# A nanobody against Synechocystis glutaminase

The starting design was a nanobody (VHH) seated against a helix and its neighbouring loops on glutaminase (glsA) from Synechocystis sp. All the structures and binding changes described here were computed, not measured.

Target sequence: MGIGVNSDPKVVHHQSIPKPNAMAIANYRAITTKQWQTWVEAARLQALNGKLPQYIPQLSLVDPGNFALDIGDQNGIIYEAGDTDLTFSLMSVVKPFLWLYILHHRGWQWAEQKVGDRPSHLPFNSVEQLEQDGGYPRNTMVNSGAICLAGHIPGATIEQRCENFLTWLNHTAQCQLWLDQELLASVHSLPNPRNLAIAHLLAAKGYVEDATLALETYNQLCCLSGCLKDLFKLGLMLQCPQPPLQPDTTARVKATMAKAGLYEMSEAFFRRTGFICKSGVSGLILACLPAPSPTIFACYSPPLNEEGNPVAPLALLEFLAEFTSRN

Starting nanobody: EVQLVESGGGLVQPGGSLRLSCAASGFTFSSYGMAWYRQAPGKGRELVAGIYSGGSTSYADSVKGRFTISRDNAKNTLYLQMNSLRPEDTAVYYCATSQWLEYGHKYDYWGQGTLVTVSS

Here is the predicted structure of the unmutated complex.
Amino acid sequence: MGIGVNSDPKVVHHQSIPKPNAMAIANYRAITTKQWQTWVEAARLQALNGKLPQYIPQLSLVDPGNFALDIGDQNGIIYEAGDTDLTFSLMSVVKPFLWLYILHHRGWQWAEQKVGDRPSHLPFNSVEQLEQDGGYPRNTMVNSGAICLAGHIPGATIEQRCENFLTWLNHTAQCQLWLDQELLASVHSLPNPRNLAIAHLLAAKGYVEDATLALETYNQLCCLSGCLKDLFKLGLMLQCPQPPLQPDTTARVKATMAKAGLYEMSEAFFRRTGFICKSGVSGLILACLPAPSPTIFACYSPPLNEEGNPVAPLALLEFLAEFTSRN
Amino acid sequence: EVQLVESGGGLVQPGGSLRLSCAASGFTFSSYGMAWYRQAPGKGRELVAGIYSGGSTSYADSVKGRFTISRDNAKNTLYLQMNSLRPEDTAVYYCATSQWLEYGHKYDYWGQGTLVTVSS
């Protein structure tokens, strides 16, 4: 931890000492096209050892070689690669935006009574973690927190609740996301006893009123889909919030992503790189990068590592972190 | 020691075919994804085709329908069948793999390359 007080003292580098947490000014615009191309091809080589998720049939059928990358800021794209017209589901990448929605509409004081902001040390879908915590979800990036928050989206029906969230998100981020009905049917075709147990425990402990409503609303939110342009705009909303979004609200969402956005590796990765990330099992990483101008990394590459994080997007972020720490 | 040795390059007329081979040793071949890359003069390396550890394949758009990647795990050999060759396919072709080693280290391994020239 660098609690933090890294504003003034210089850290003396040794071979055996980790890089300092200095706020190095990253100049992503100085990276040449040839360097980006080299990194992209190396990252895609690493992805050859990744696997598609098996538990959602629609995701197991995609071309594992699909790839799209945007990095940029509010002044435009710095580098773009791959097929940016490819579409994909958000899956877990929706969770930061569900958290943003709840914080924006209900406020922090209400929200902290329903979900915490601590990392989880058990898997993202663990019923056992939720039991140990008395039904209080660890954070909004794990399934228990997301299901809990989904149960609090207003609407008379599940479909209206999803539409209310979708309409707000599209308007606020200027996206064109949609609910992928075919993916939703694929999700419905498979039992998910862990998520069902989570929803019932939340209801039994009073964190949601209706287990079925919470779970099905969550399922629909995970099936929201878009393209790379939409993912980039979602990142831009977090980095450059416009009224009525308050900067403190997006800052809270980013703080949770730093602790929990990459499953078990979240805190270590953030401590080492300063990158604030959320991954999704469709092959997405959305990241907020430190820079003089708030910078967004949006990448799609389906093959996942054993933790469920996309291999090529992580490799690119590692190359980028190494490059910026040396320059 | 991981070794990747490409063979099968040569001179071929446009519209012709060529089959590249990559002999692999020093690792459990069947456990890792493999790829063919190419590098034309003055350009960076580009991914041509990949075969993933789970058996799926992918191709660059410029070669889809003309090239086929395959592997023979019994012979520890990767193949690239190249059909309907074009002058723009002229390049040095590299066999490559990436491995996750103990303690979280990753290593990229490349062969020395084999030259393919498509010319009248």

Numbering is sequential along each chain, not an antibody scheme. The target helix ran from E41 to N49, and its L45 lay among binder residues Y37, A96, S98, D108 and W110. In the binder's CDR2, Y52 rested against target A47, L48, P64 and P303, while S53 made a backbone-to-backbone hydrogen bond with target L48. The backbones of binder G33 and S98 held target N49.

## Variant 1

The mutation was S to Y at position 58 in CDR2, where the serine grazed target D63 and G65. Predicted affinity was far lower than that of the starting design, which remained the incumbent. The variant could not be placed reliably, so one can only suspect that the ring was too bulky beside this target loop.

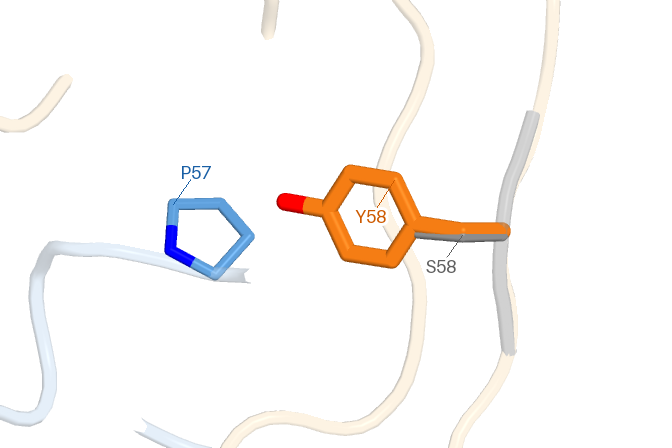
S to Y at position 58 near target P57, with the old binder laid onto the new pose, the old side chain gray, the new one orange and the target blue. Here and below, any dashes link polar atoms that lie close in one sampled model; the text counts only contacts that most of the models share.

## Variant 2

G to T at position 50 added a side chain where CDR2 only brushed target L48. The mutation was predicted to tighten binding, and this variant became the incumbent.

The threonine and binder A35 both settled against target L48. Binder R45 gained a salt bridge to target E41, and binder Y52 a hydrogen bond to the backbone of target G65. Binder Y37, however, lost its hydrogen bonds to the helix and its packing on target L45. Filling a gap beside the leucine probably helped.

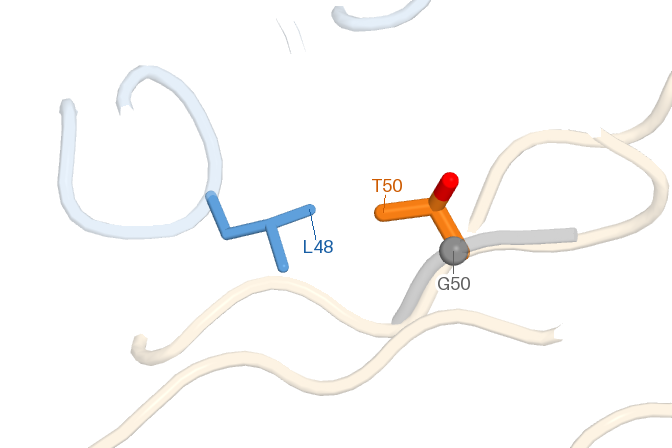
G to T at position 50, with target L48.

## Variant 3

A to I at position 35 and T to Y at position 50 enlarged two residues that lay against target L48. Against the incumbent, computed affinity was much lower, and neither was kept. No dependable pose emerged. Crowding around the leucine seemed likely, though either mutation could have been responsible.

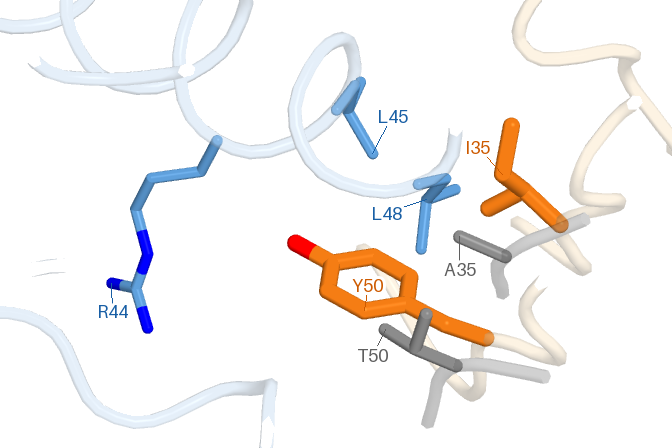
T to Y at position 50 and A to I at position 35, with target R44, L45 and L48.

## Variant 4

S to D at position 31 replaced a CDR1 serine that skimmed target N49, while T to G at position 50 removed the threonine from target L48. Modelled affinity was higher, making this the incumbent.

The aspartate had no lasting partner, and the glycine hardly reached target L48. Binder S53 gained packing on target N49, while binder Y52 lost its hydrogen bonds to the target backbone. Since D31 was now the only difference from the start, it appeared to help indirectly, perhaps through charge or loop conformation.

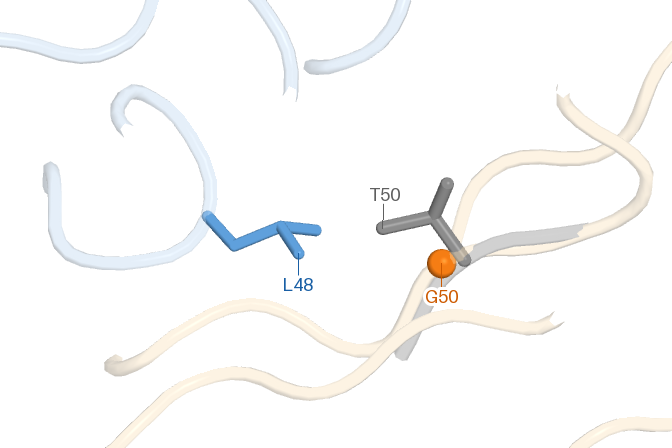
T to G at position 50, with target L48.

## Variant 5

D to S at position 31 removed the unpartnered aspartate. With it came S to E at position 58, whose serine now lay against target P64 and hydrogen-bonded to target D63 and the G65 backbone. The pair was expected to weaken binding greatly, so the incumbent stayed. The pose was uncertain, but a longer, acidic side chain would plausibly fit badly beside target D63. Losing binder D31 may also have contributed.

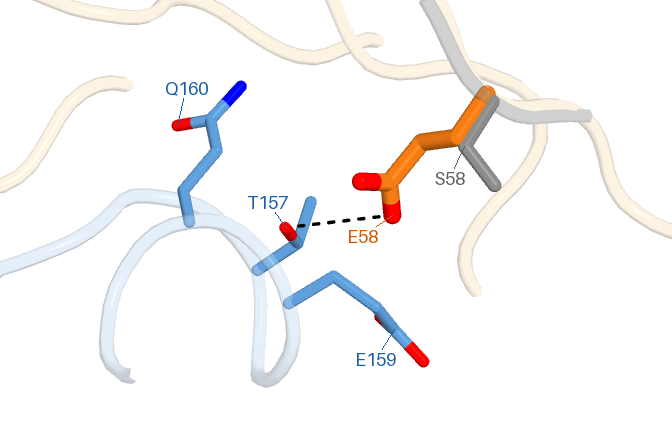
S to E at position 58, with the old binder laid onto the new pose and target T157, E159 and Q160.

## Variant 6

D to S at position 31 was paired with L to S at position 101 in CDR3. Neither old residue touched the target consistently. Predicted affinity fell far below the incumbent's, and the variant was dropped.

Neither serine found a partner. Binder A35, S53 and S58 lost contacts with target L48, N49 and D63 respectively, while binder Y37 and Y52 regained hydrogen bonds to the target backbone. Contacts at the mutated positions did not explain so large a loss.

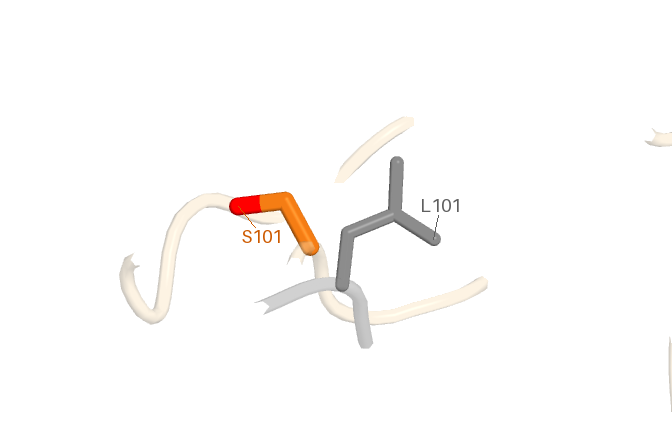
L to S at position 101, with no target residue close enough to draw.

## Variant 7

D to S at position 31, still without a steady contact, accompanied S to I at position 56, which leaned on target P64. Computed affinity was about the same, and the incumbent stood.

The isoleucine also leaned on that proline. Binder Y37 and L47 gained hydrogen bonds to the helix, but the binder's R45 salt bridge and packing by A35 and S58 disappeared. A hydrophobic side chain suits a proline ring and may have offset the loss of the aspartate.

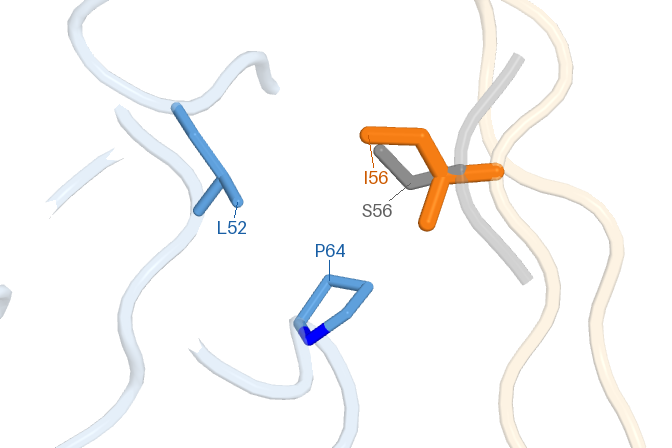
S to I at position 56, with target L52 and P64.

## Variant 8

T to F at position 97 and D to F at position 108 changed CDR3, where the threonine grazed target L45 and the aspartate packed against it. Adding the rings made little predicted difference, and they were not retained.

Binder F97 remained marginal, and F108 lay against target A42. Binder residues 98 to 100 gained contacts with target Q46 and N49, while the binder lost packing by A96 and K106, and the K64 salt bridge to target D63. Gains and losses apparently cancelled.

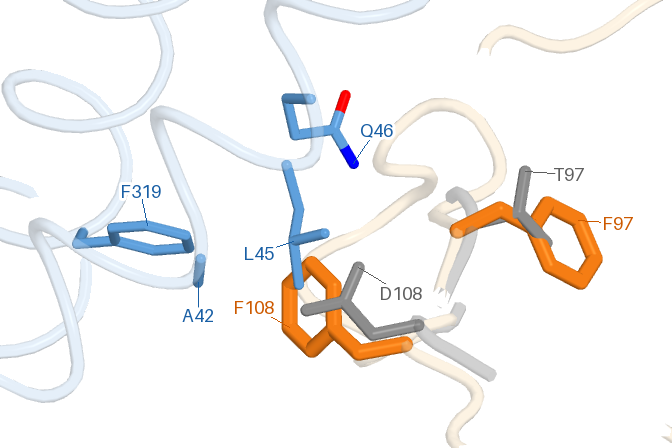
D to F at position 108 and T to F at position 97, with target A42, L45, Q46 and F319.

## Variant 9

D to S at position 31 again removed the unpartnered aspartate, and S to R at position 56 replaced the serine on target P64. Modelled binding was far weaker, leaving the incumbent in place. There was no trustworthy pose to inspect. Because isoleucine had been tolerated in the same background, arginine's length or charge was the likely problem.

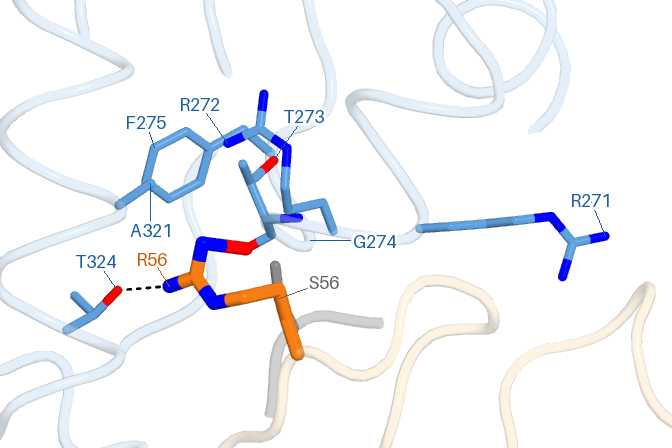
S to R at position 56, with the old binder laid onto the new pose and target R271 to F275, A321 and T324.

## Variant 10

D to S at position 31, which lacked a stable contact, came with G to A at position 50, at the fringe of target L48. Predicted affinity rose, and this became the incumbent.

Binder S31 brushed target N49, and the alanine still only grazed target L48. The pose shifted, and binder Y52 recovered its hydrogen bond to the backbone of target P64. The alanine was now the sole difference from the start. With so little direct contact, its methyl group may have worked by steadying CDR2 or adjusting how the nanobody sat.

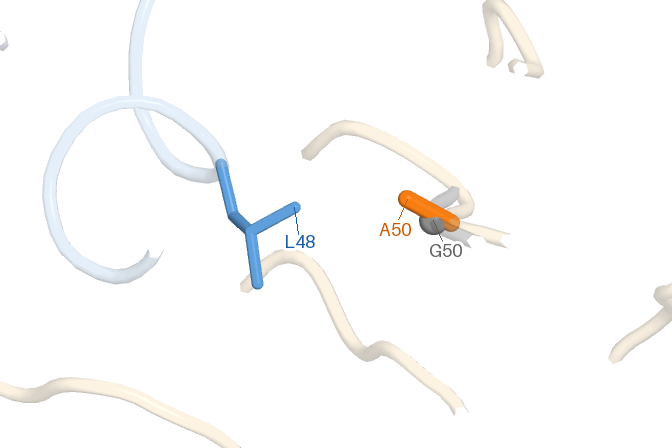
G to A at position 50, with target L48.

## Variant 11

Q to T at position 99, W to F at position 100 and Y to T at position 107 altered CDR3 residues with no persistent target contact. Together they were expected to leave binding about the same, and the incumbent was kept.

The replacements were equally unengaged, which probably explained the tolerance. In a shifted pose, binder Y32 met target N49 as binder S53 released it, and the binder's K64 salt bridge was lost.

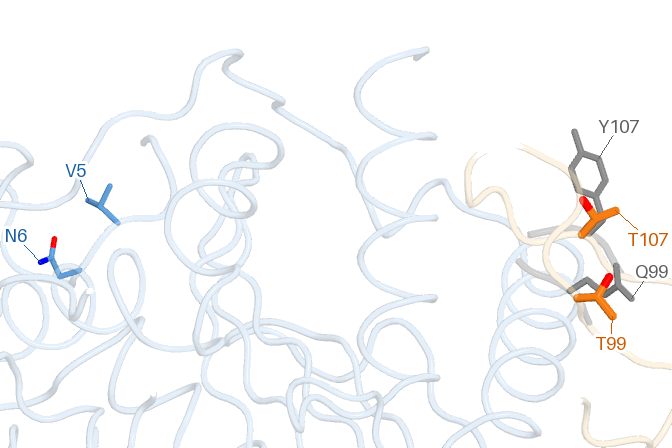
Y to T at position 107 and Q to T at position 99, with target V5 and N6.

## Variant 12

A to G at position 50 removed the methyl near target L48, and G to E at position 54 replaced a glycine with no regular partner. Computed affinity was far below the incumbent's, so both were discarded.

Binder G50 grazed target L48, and the glutamate scarcely reached target K51. As the pose moved, binder Y37 regained hydrogen bonds to the helix, but binder A35 left target L48 and binder S53 left target N49. Losing the alanine might have sufficed, so the glutamate's role stayed unclear.

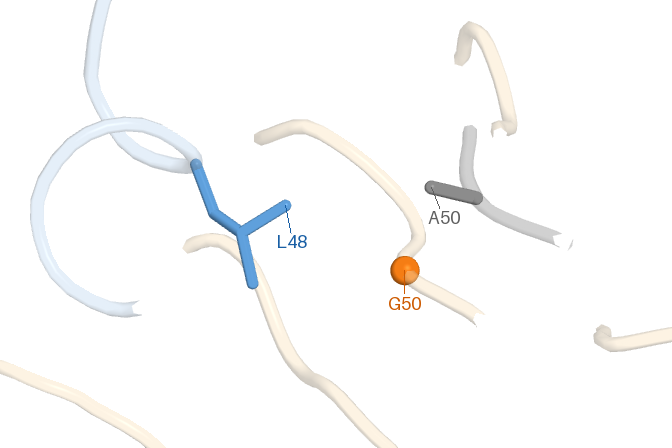
A to G at position 50, with target L48.

## Variant 13

This variant combined A to G at position 50, Y to T at position 107 and D to L at position 108. The alanine had brushed target L48, the tyrosine had no steady partner, and the aspartate lay against target A42 and L45. Predicted affinity was lower, and the incumbent held. The pose shifted, but the new residues made the same contacts, offering no explanation. The missing alanine was a reasonable suspect.

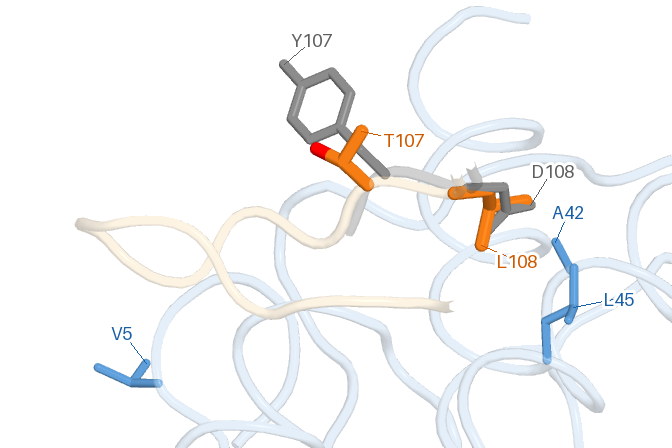
D to L at position 108 and Y to T at position 107, with target V5, A42 and L45.

## Variant 14

H to K at position 105 replaced an unengaged histidine, and K to Y at position 106 a lysine resting on target Q46. The pair left modelled binding essentially unchanged and was not adopted. In a shifted pose, binder Y106 kept that contact and binder K105 formed a salt bridge with target E322. Such bridges often barely repay the cost of shedding water, which may have applied here.

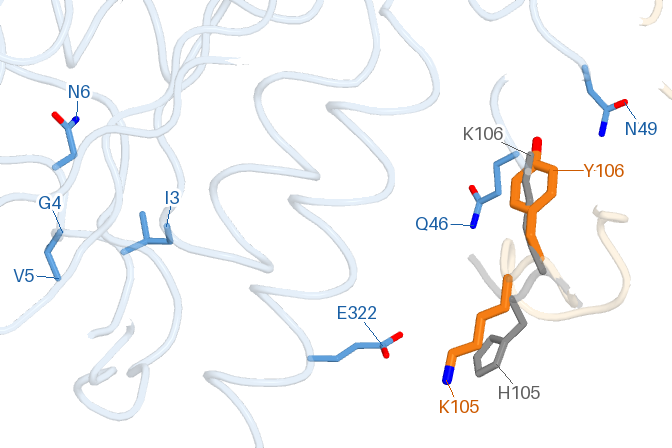
K to Y at position 106 and H to K at position 105, with target I3 to N6, Q46, N49 and E322.

## What the target wants

The best design was variant 10, carrying only G to A at position 50. It was predicted to bind far better than the start, with a confidently modelled interface.

Final nanobody: EVQLVESGGGLVQPGGSLRLSCAASGFTFSSYGMAWYRQAPGKGRELVAAIYSGGSTSYADSVKGRFTISRDNAKNTLYLQMNSLRPEDTAVYYCATSQWLEYGHKYDYWGQGTLVTVSS

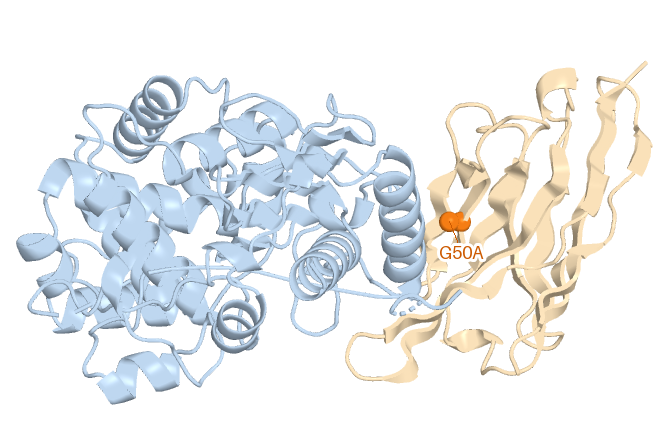
The final complex, with the target pale blue, the binder pale orange and the side chain that differs from the start as orange spheres.

The predictions favored aromatic and small side chains around the target's two leucines: binder Y37, A96, S98 and W110 on target L45, and binder A35 and Y52 on target L48, with Y52 also reaching target P64. Binder G33, S53 and S98 hydrogen-bonded to target N49. Basic binder residues R45 and K64 paired with target E41 and D63, and the small, polar binder S58 fitted the target loop from D63 to G65.

At binder position 50, the predictions favored a small side chain, with alanine ahead of threonine and both ahead of glycine in an otherwise identical sequence. With glycine there, aspartate at 31 helped. They disfavored tyrosine at 58, enlarging 35 and 50 together and, at least alongside the loss of D31, glutamate at 58, arginine at 56 or serine at 101. The other CDR3 changes were mostly tolerated, but no variant carrying them improved on the incumbent's predicted binding.